Engineer: A cysteine from a heme-binding motif sits in the site on this target, a lipoprotein cytochrome c from Desulfuromonadia. The binder is a nanobody of 120 residues.

The target sequence is: MRGLAPVAACMALALAAGCSGGSGAGGGELFATHCAGCHPQGGNTVHPEKTLARARREANGIRTVRDVAAYIRNPGPGMPAFGEAMIPPADALKIGEYVVASFP

The starting design is: QVQLQESGGGLVQAGGSLRLSCAASGSIFTILYAGWYRQAPGKEREQVAGIYSDGRTYYADSVKGRFTISRDNDTVYLQMNSLKPEDTAVYYCAAIVTIAALGGRIFAYWGQGTQVTVSS

Predicted starting complex, target first:
């Protein structure tokens, strides 16, 4: 009963974790890689009024983690669109979590 | 790292045309998005056109139908037709790039600007 099933499940989970679509990096690291060059401290070096501050992003309908993840796929002018090859869906959600938590 | 150089500005009569060029050079980079911006005296800088890596474009309403943004490798162009005196401004290109030597981190770069003057 305890023999192969628990060990096999642990081994399968370890292998499956290596096959996920995400990078394994945390939201902060992902933000530093993809976002911070244009959004240092949550600002915007290209369109200075389009900051990541909560009031600014919520005025544009970007409220939740999922809203952030969706926005990076089809942003307004002046920001690149990030396809899933560059930012996989799991990583986009981590970025969304970071943005919502870090820029109240 | 990456430098952007605009060219093609100048003095032109209303109704005329100019073609601006923005040459990107430097470290190994990939352009994810490029845009043309303009700033007239006493006004805030505004975006007039943009182009994504997939070729999709954006135009401000004030220039739509008259201006065309395009890209050939690491050079970005703005074809400006039917120019009006209100198009008079310093035109800047901006590019958002990944830089391979910096772990693929993303940065924005600006050119120094080129003057466009449209006389009536």
């Amino acid at each position: 009963m305890r023999g192969l099933a628990p060990v096999a499940a642990c081994m399968a989970l370890a292998l499956a974790a290596g096959c996920s679509g995400g990078s394994g990096a945390g939201g902060g690291e992902l933000f530093a890689t993809h976002c911070a060059g244009c959004h240092p401290q949550g600002g915007n070096t290209v369109h200075p009024e389009k900051t990541l501050a909560r009031a600014r992003r919520e005025a544009n309908g970007i409220r939740t983690v999922r809203d952030v993840a969706a926005y990076i796929r089809n942003p307004g002018p002046g920001m690149p669109a990030f396809g899933e090859a560059m930012i996989p869906p799991a990583d986009a959600l981590k970025i969304g979590e970071y943005v919502v938590a870090s820029f109240p | 790292q990456v430098q952007l150089q605009e060219s093609g500005g100048g003095l032109v009569q209303a109704g005329g045309s100019l073609r601006l060029s923005c040459a990107a050079s430097g470290s190994i980079f990939t352009i994810l998005y490029a845009g043309w911006y303009r700033q007239a005296p006493g006004k805030e800088r505004e975006q007039v056109a943009g182009i994504y890596s997939d070729g999709r474009t954006y135009y401000a309403d004030s220039v739509k139908g008259r201006f065309t943004i395009s890209r050939d490798n690491d050079t970005v162009y703005l074809q400006m037709n039917s120019l009006k005196p209100e198009d008079t401004a310093v035109y800047y290109c901006a590019a958002i790039v990944t830089i391979a030597a910096l772990g693929g981190r993303i940065f924005a770069y600006w050119g120094q600007g080129t003057q466009v003057t449209v006389s009536s």

How do the two meet?

Analyst: All structures and outcomes here are computed, with no experiment behind them. Numbering runs sequentially along each chain, not by an antibody scheme. The cysteine is the target's C38, in a helical region with T33, H34 and G37. The site also takes in the target's T45 to H47 loop and a proline-rich loop around P77, G78 and P80.

The binder's CDR1 and CDR2 lie against the proline-rich loop, while CDR3 reaches the helical region. In the binder's framework, Y37 and Q47 meet the target's H47, and W110 rests on the target's V46. Each mutant is compared with the template, the best design so far.

Engineer: Is the Y58L mutant a stronger or weaker binder than the template?

Analyst: Much weaker, by prediction. The binder's Y58, in CDR2, rests against the target's P77, and with leucine there the complex cannot be modelled reliably. Aromatic rings stack well on proline, so the loss of that flat face may be the cause.

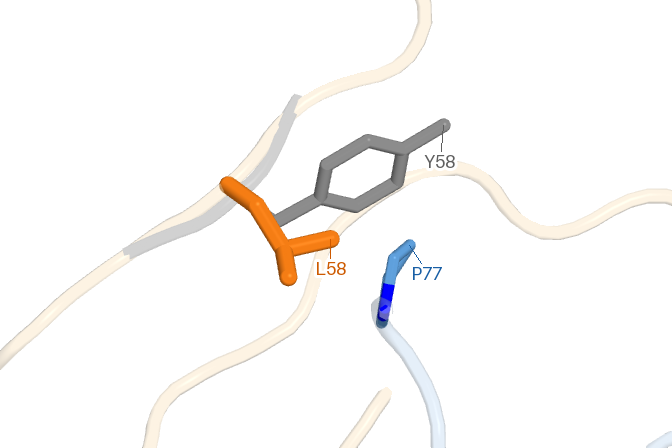
Y58L near the target's P77, overlaid on the template's pose, with the old side chain gray, the new one orange and target residues blue. In every panel, a dashed line is a polar contact in that particular model; the text counts only contacts that most of the models share.

Engineer: Would I106F bind the target more weakly or more strongly?

Analyst: Far more weakly, the prediction says. The binder's I106, in CDR3, makes a backbone-to-backbone hydrogen bond with the target's T33 and lies against its H34 and F82. The mutant has no dependable binding mode. A rigid ring may not fit that space while the backbones stay paired.

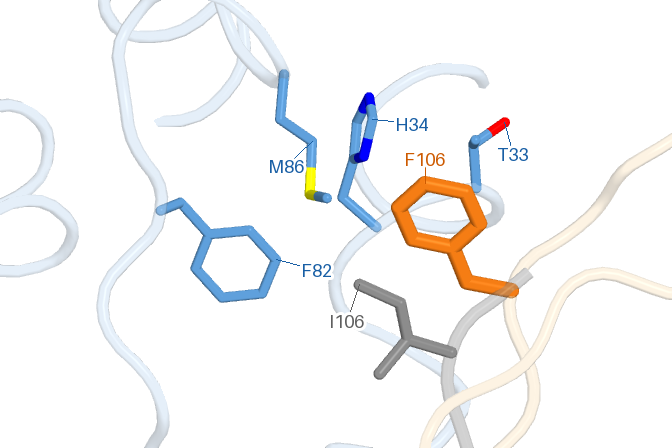
I106F with the target's T33, H34, F82 and M86.

Engineer: Where does Y33L land relative to the template?

Analyst: Below it in predicted binding. The binder's Y33, in CDR1, covers the target's G78. Leucine touches G78, M79 and P80, and the binder's Y58 gains a hydrogen bond to the G78 backbone, so the contacts don't explain the drop. Perhaps a flat ring suits the exposed backbone of a glycine better.

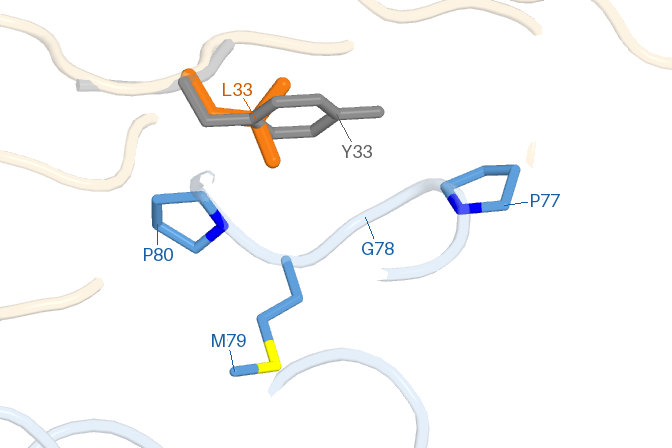
Y33L with the target's P77, G78, M79 and P80.

Engineer: If I introduce Y58H, what happens to binding?

Analyst: It is expected to decrease. Histidine still rests on the target's P77, as tyrosine does, and the loss is milder than with leucine. That suggests a ring helps here, and that the smaller, more polar imidazole is only a partial substitute.

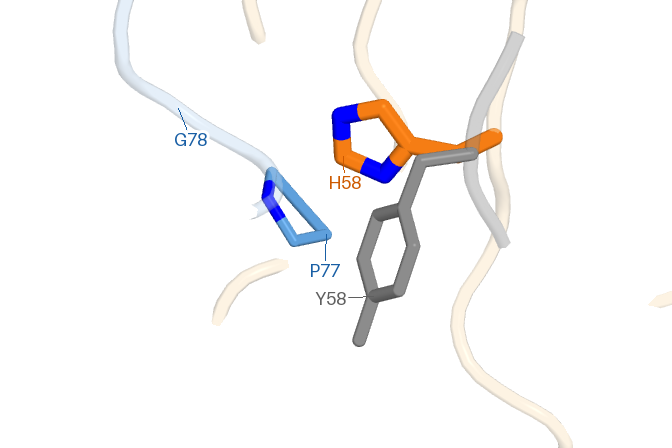
Y58H with the target's P77 and G78.

Engineer: Is L32N stronger or weaker than the template?

Analyst: The prediction is much weaker. The binder's L32, in CDR1, nestles against the target's P80 and M86, and with asparagine no convincing complex emerges. The two side chains are similar in size, but a polar amide is probably a poor partner for those nonpolar residues.

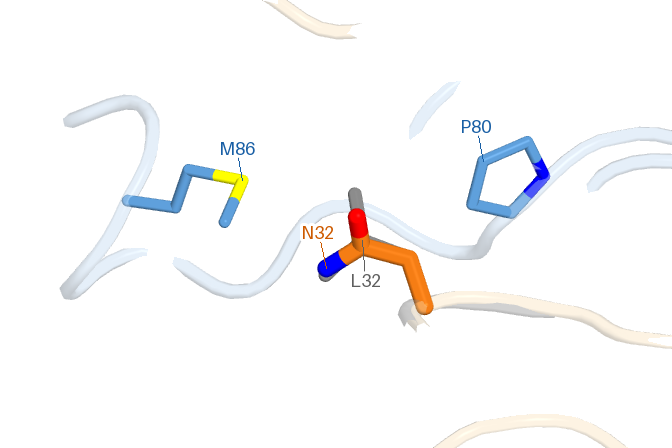
L32N overlaid on the template's pose, with the target's P80 and M86.

Engineer: Would I106W weaken binding or strengthen it?

Analyst: Weaken it greatly, going by the prediction. Isoleucine's fit against the target's H34 and F82, and its backbone bond to T33, give way to an uncertain placement of the binder. Tryptophan is bulkier still than phenylalanine, so both results point to limited room.

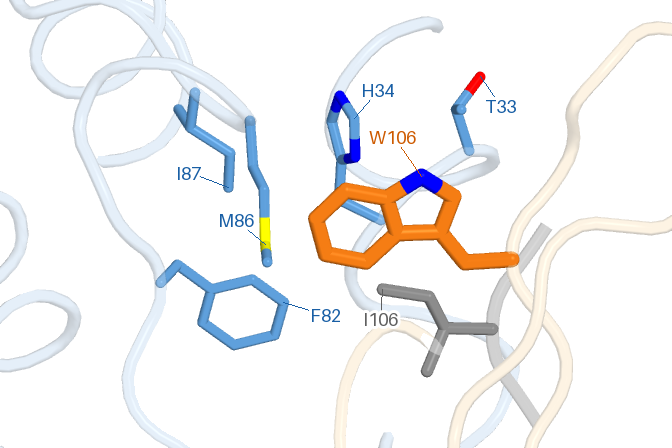
I106W with the target's T33, H34, F82, M86 and I87.

Engineer: Where does Y33Q land?

Analyst: Far below the template, as modelled. The tyrosine over the target's G78 becomes a flexible amide, and the binder no longer settles into a credible position. Leucine preserves a binding mode here, so nonpolar surface seems to matter.

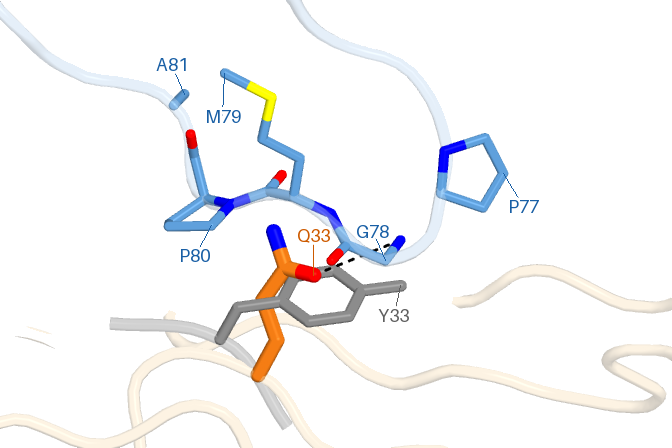
Y33Q with the target's P77, G78, M79, P80 and A81.

Engineer: Suppose I introduce Y33R. What happens?

Analyst: Predicted binding falls sharply. Arginine has a flat end that can stack, yet no reliable arrangement replaces tyrosine's contact with the target's G78. This stretch of the target's loop has no acidic side chain to pair with the charge, which may contribute.

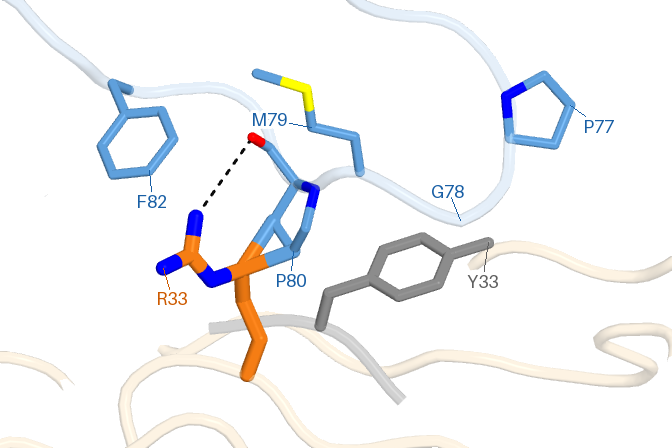
Y33R with the target's P77, G78, M79, P80 and F82.

Engineer: Does A108K make a stronger or a weaker binder?

Analyst: A much weaker one, by prediction. The binder's A108, in CDR3, only grazes the target's C38, T45 and V46. With lysine, the docking becomes doubtful. A long, charged side chain probably has trouble fitting against this uncharged patch.

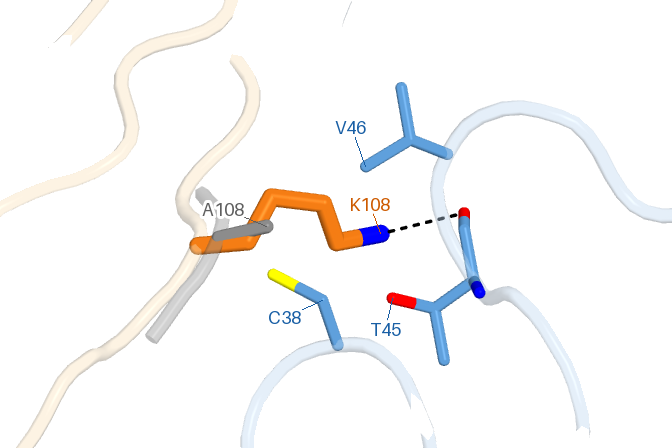
A108K with the target's C38, T45 and V46.

Engineer: Would Y52F bind more weakly or more strongly?

Analyst: More strongly, most likely, according to the model. The binder's Y52, in CDR2, lies on the target's P80, whereas phenylalanine lies on P77, and the binder's Y33 now reaches that proline too. Dropping the hydroxyl may let both rings settle better against the loop. This swap is carried into the template.

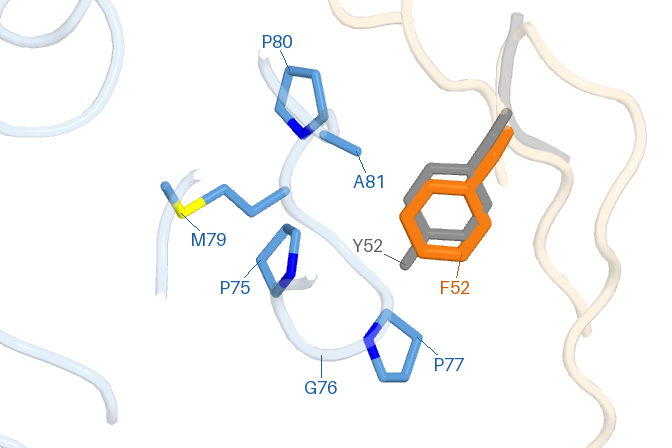
Y52F with the target's P75, G76, P77, M79, P80 and A81.

Engineer: Where does F107L land relative to this new template?

Analyst: On par in predicted binding, so the template keeps phenylalanine. The binder's F107, in CDR3, just brushes the target's G37 and C38, and leucine brushes only G37. There seems to be little contact here to lose.

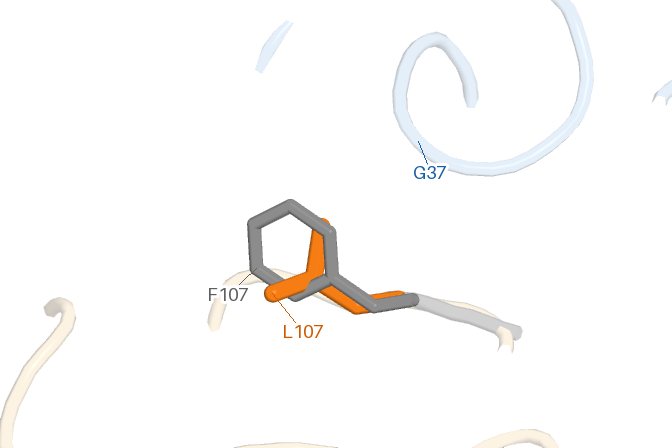
F107L with the target's G37.

Engineer: If I put in L32F, what does binding do?

Analyst: It is predicted to drop steeply. Leucine's contact with the target's P80 and M86 is replaced by no trustworthy pose at all. Phenylalanine is nonpolar but larger, so alongside the asparagine result, this suggests the position needs both nonpolar character and a leucine-like shape.

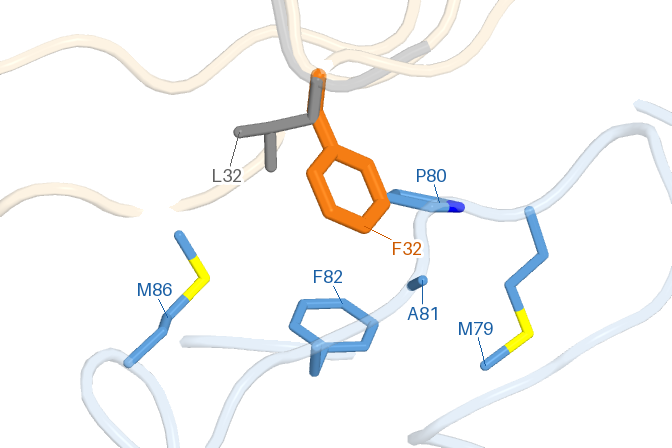
L32F overlaid on the template's pose, with the target's M79, P80, A81, F82 and M86.

Engineer: Is F52M stronger or weaker than the template?

Analyst: Far weaker in the prediction, although a complex still forms. Methionine lies against the target's M79 and P80 instead of P77. The binder's Y33 loses both its contact with P77 and a hydrogen bond it makes in the template to the target's G78 backbone.

There are gains elsewhere: the binder's Y37 meets the target's V46, its I96 meets the target's C38, and its W110 hydrogen-bonds to the target's T45 backbone. These evidently don't compensate. I infer that a ring at position 52 helps hold the neighbouring tyrosine on the loop.

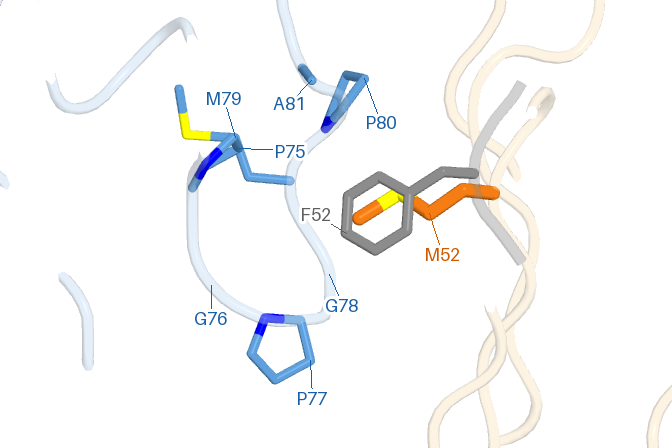
F52M with the target's P75, G76, P77, G78, M79, P80 and A81.

Engineer: Would A108E bind more weakly or more strongly?

Analyst: Much more weakly, in the prediction. Alanine sits lightly by the target's C38, T45 and V46, while glutamate leaves the binder without a well-defined position. Since lysine fares similarly, the trouble is probably length or charge of either sign.

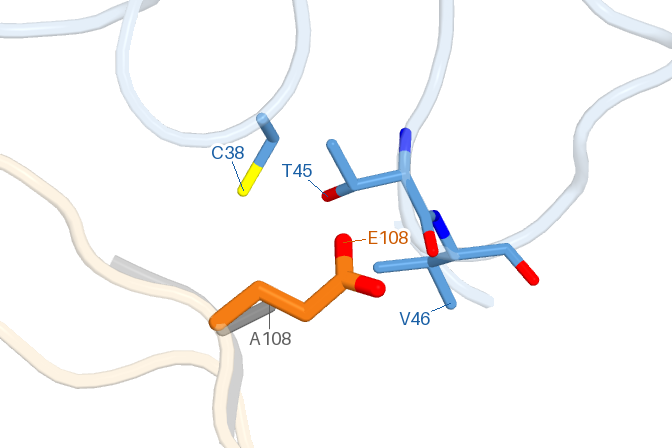
A108E overlaid on the template's pose, with the target's C38, T45 and V46.

Engineer: Where does Y33N land against the template?

Analyst: Its computed binding lands far below. In this template the binder's Y33 spans the target's P77, G78 and P80 and hydrogen-bonds to the G78 backbone. The asparagine mutant yields no dependable complex. An amide can form hydrogen bonds, but it presumably cannot replace the ring's broad nonpolar cover.

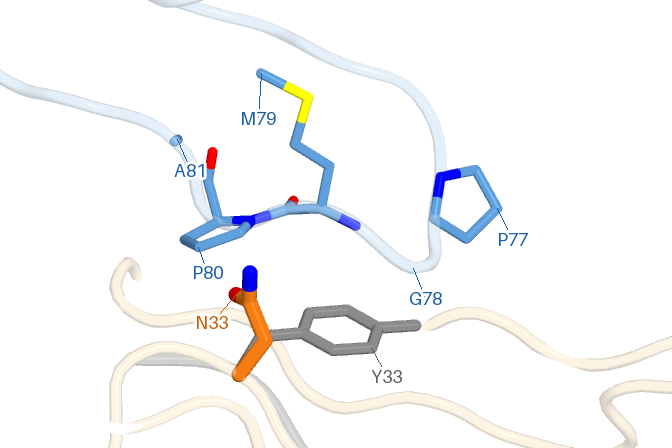
Y33N overlaid on the template's pose, with the target's P77, G78, M79, P80 and A81.

Engineer: What happens if I introduce Y58L now that the template carries Y52F?

Analyst: Predicted binding again decreases greatly. Tyrosine rests on the target's P77, and with leucine the binding mode is unresolved. Having phenylalanine at the binder's position 52 apparently doesn't make this ring dispensable.

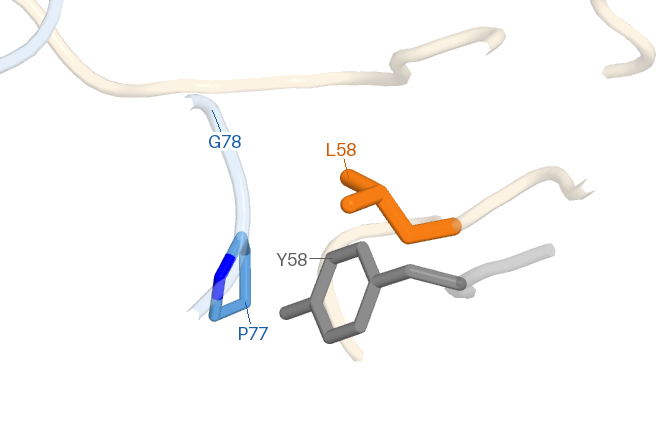
Y58L with the target's P77 and G78.

Engineer: Is F107Y stronger or weaker?

Analyst: Neither, as it is predicted to be about level with the template, which stays unchanged. Tyrosine sits more fully on the target's G37, where phenylalanine only skims G37 and C38. Like the leucine result, this suggests a tolerant position at the edge of the interface.

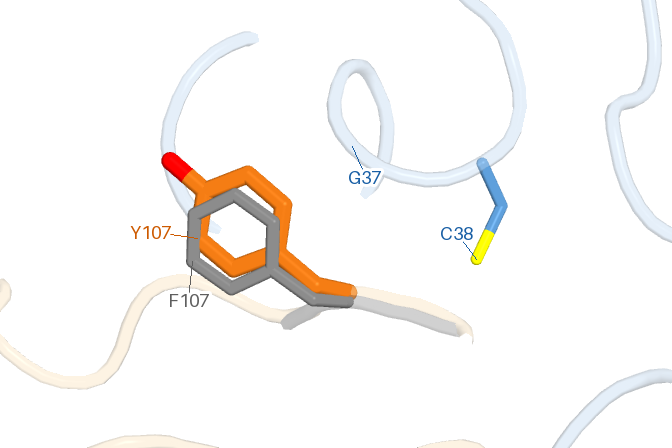
F107Y with the target's G37 and C38.

Engineer: Would I96L bind more weakly or more strongly?

Analyst: Much more weakly, the model indicates. The binder's I96, in CDR3, bridges the target's V46 and P80, which belong to different loops. With leucine the binder has no clear placement. The two residues are isomers, so the likely cause is shape: isoleucine branches nearer the backbone.

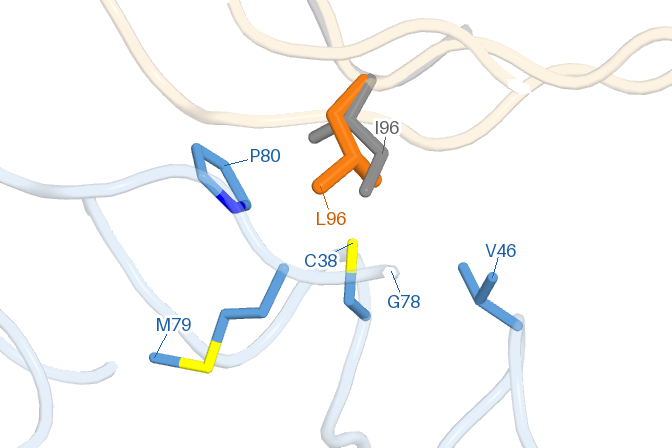
I96L overlaid on the template's pose, with the target's C38, V46, G78, M79 and P80.

Engineer: Where does A108P land relative to the template?

Analyst: Above it in predicted binding. Where alanine hardly reaches the target's C38, T45 and V46, proline sits snugly on C38 and V46, and the binder's I96 gains contact with C38 as well. Unlike lysine or glutamate, proline adds compact, uncharged bulk, and it may also stiffen CDR3. This swap joins the template.

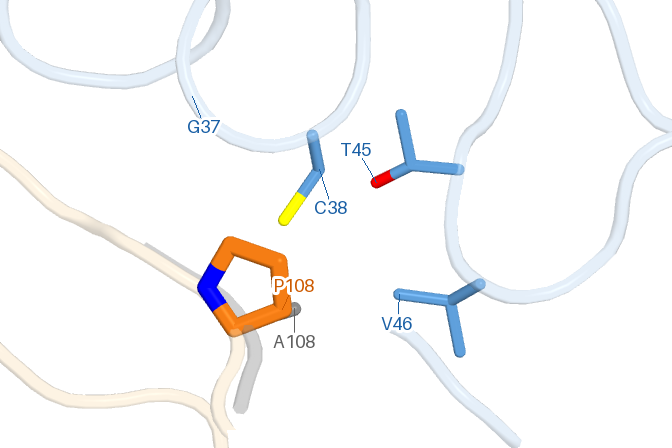
A108P with the target's G37, C38, T45 and V46.

Engineer: Which design comes out best overall?

Analyst: The Y52F/A108P mutant, which is predicted to bind far better than the starting design and has a confidently modelled interface.

Its sequence is: QVQLQESGGGLVQAGGSLRLSCAASGSIFTILYAGWYRQAPGKEREQVAGIFSDGRTYYADSVKGRFTISRDNDTVYLQMNSLKPEDTAVYYCAAIVTIAALGGRIFPYWGQGTQVTVSS

In this complex the binder's F52 lies against the target's A81 rather than P77, so that ring's exact partner is uncertain. The binder's Y33 covers the target's P77 through P80. At the margins, the binder's R56 hydrogen-bonds to the target's N74, and its R105 to the backbone of the target's A32.

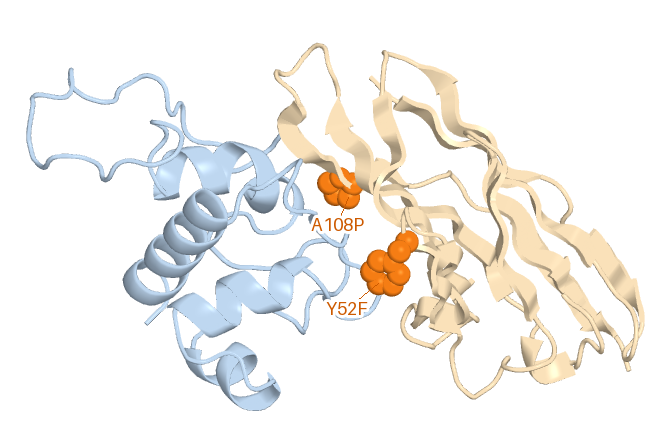
The whole final complex, with the target pale blue, the binder pale orange and the side chains that differ from the start as orange spheres.

Engineer: So what does this target want from a binder?

Analyst: Along the target's proline-rich loop, the predictions favor aromatic rings: tyrosine at the binder's positions 33 and 58, and phenylalanine at 52. Elsewhere they favor closely fitted nonpolar side chains. The binder's L32 suits the target's P80 and M86, its I96 suits C38 and P80, and its P108 suits C38 and V46. Its I106 fits against the target's H34 and F82 while pairing backbones with T33.

The binder's framework residues Y37, Q47 and W110 meet the target's H47 and V46, but no swap tests their importance. The binder's position 107 accepts phenylalanine, leucine or tyrosine about equally.

On the binder, the predictions argue against giving up the rings at 33, 52 or 58, against amides at 32 or 33, and against charges at 33 or 108. They also disfavor bulky aromatics at 32 or 106, and even the change from isoleucine to leucine at 96.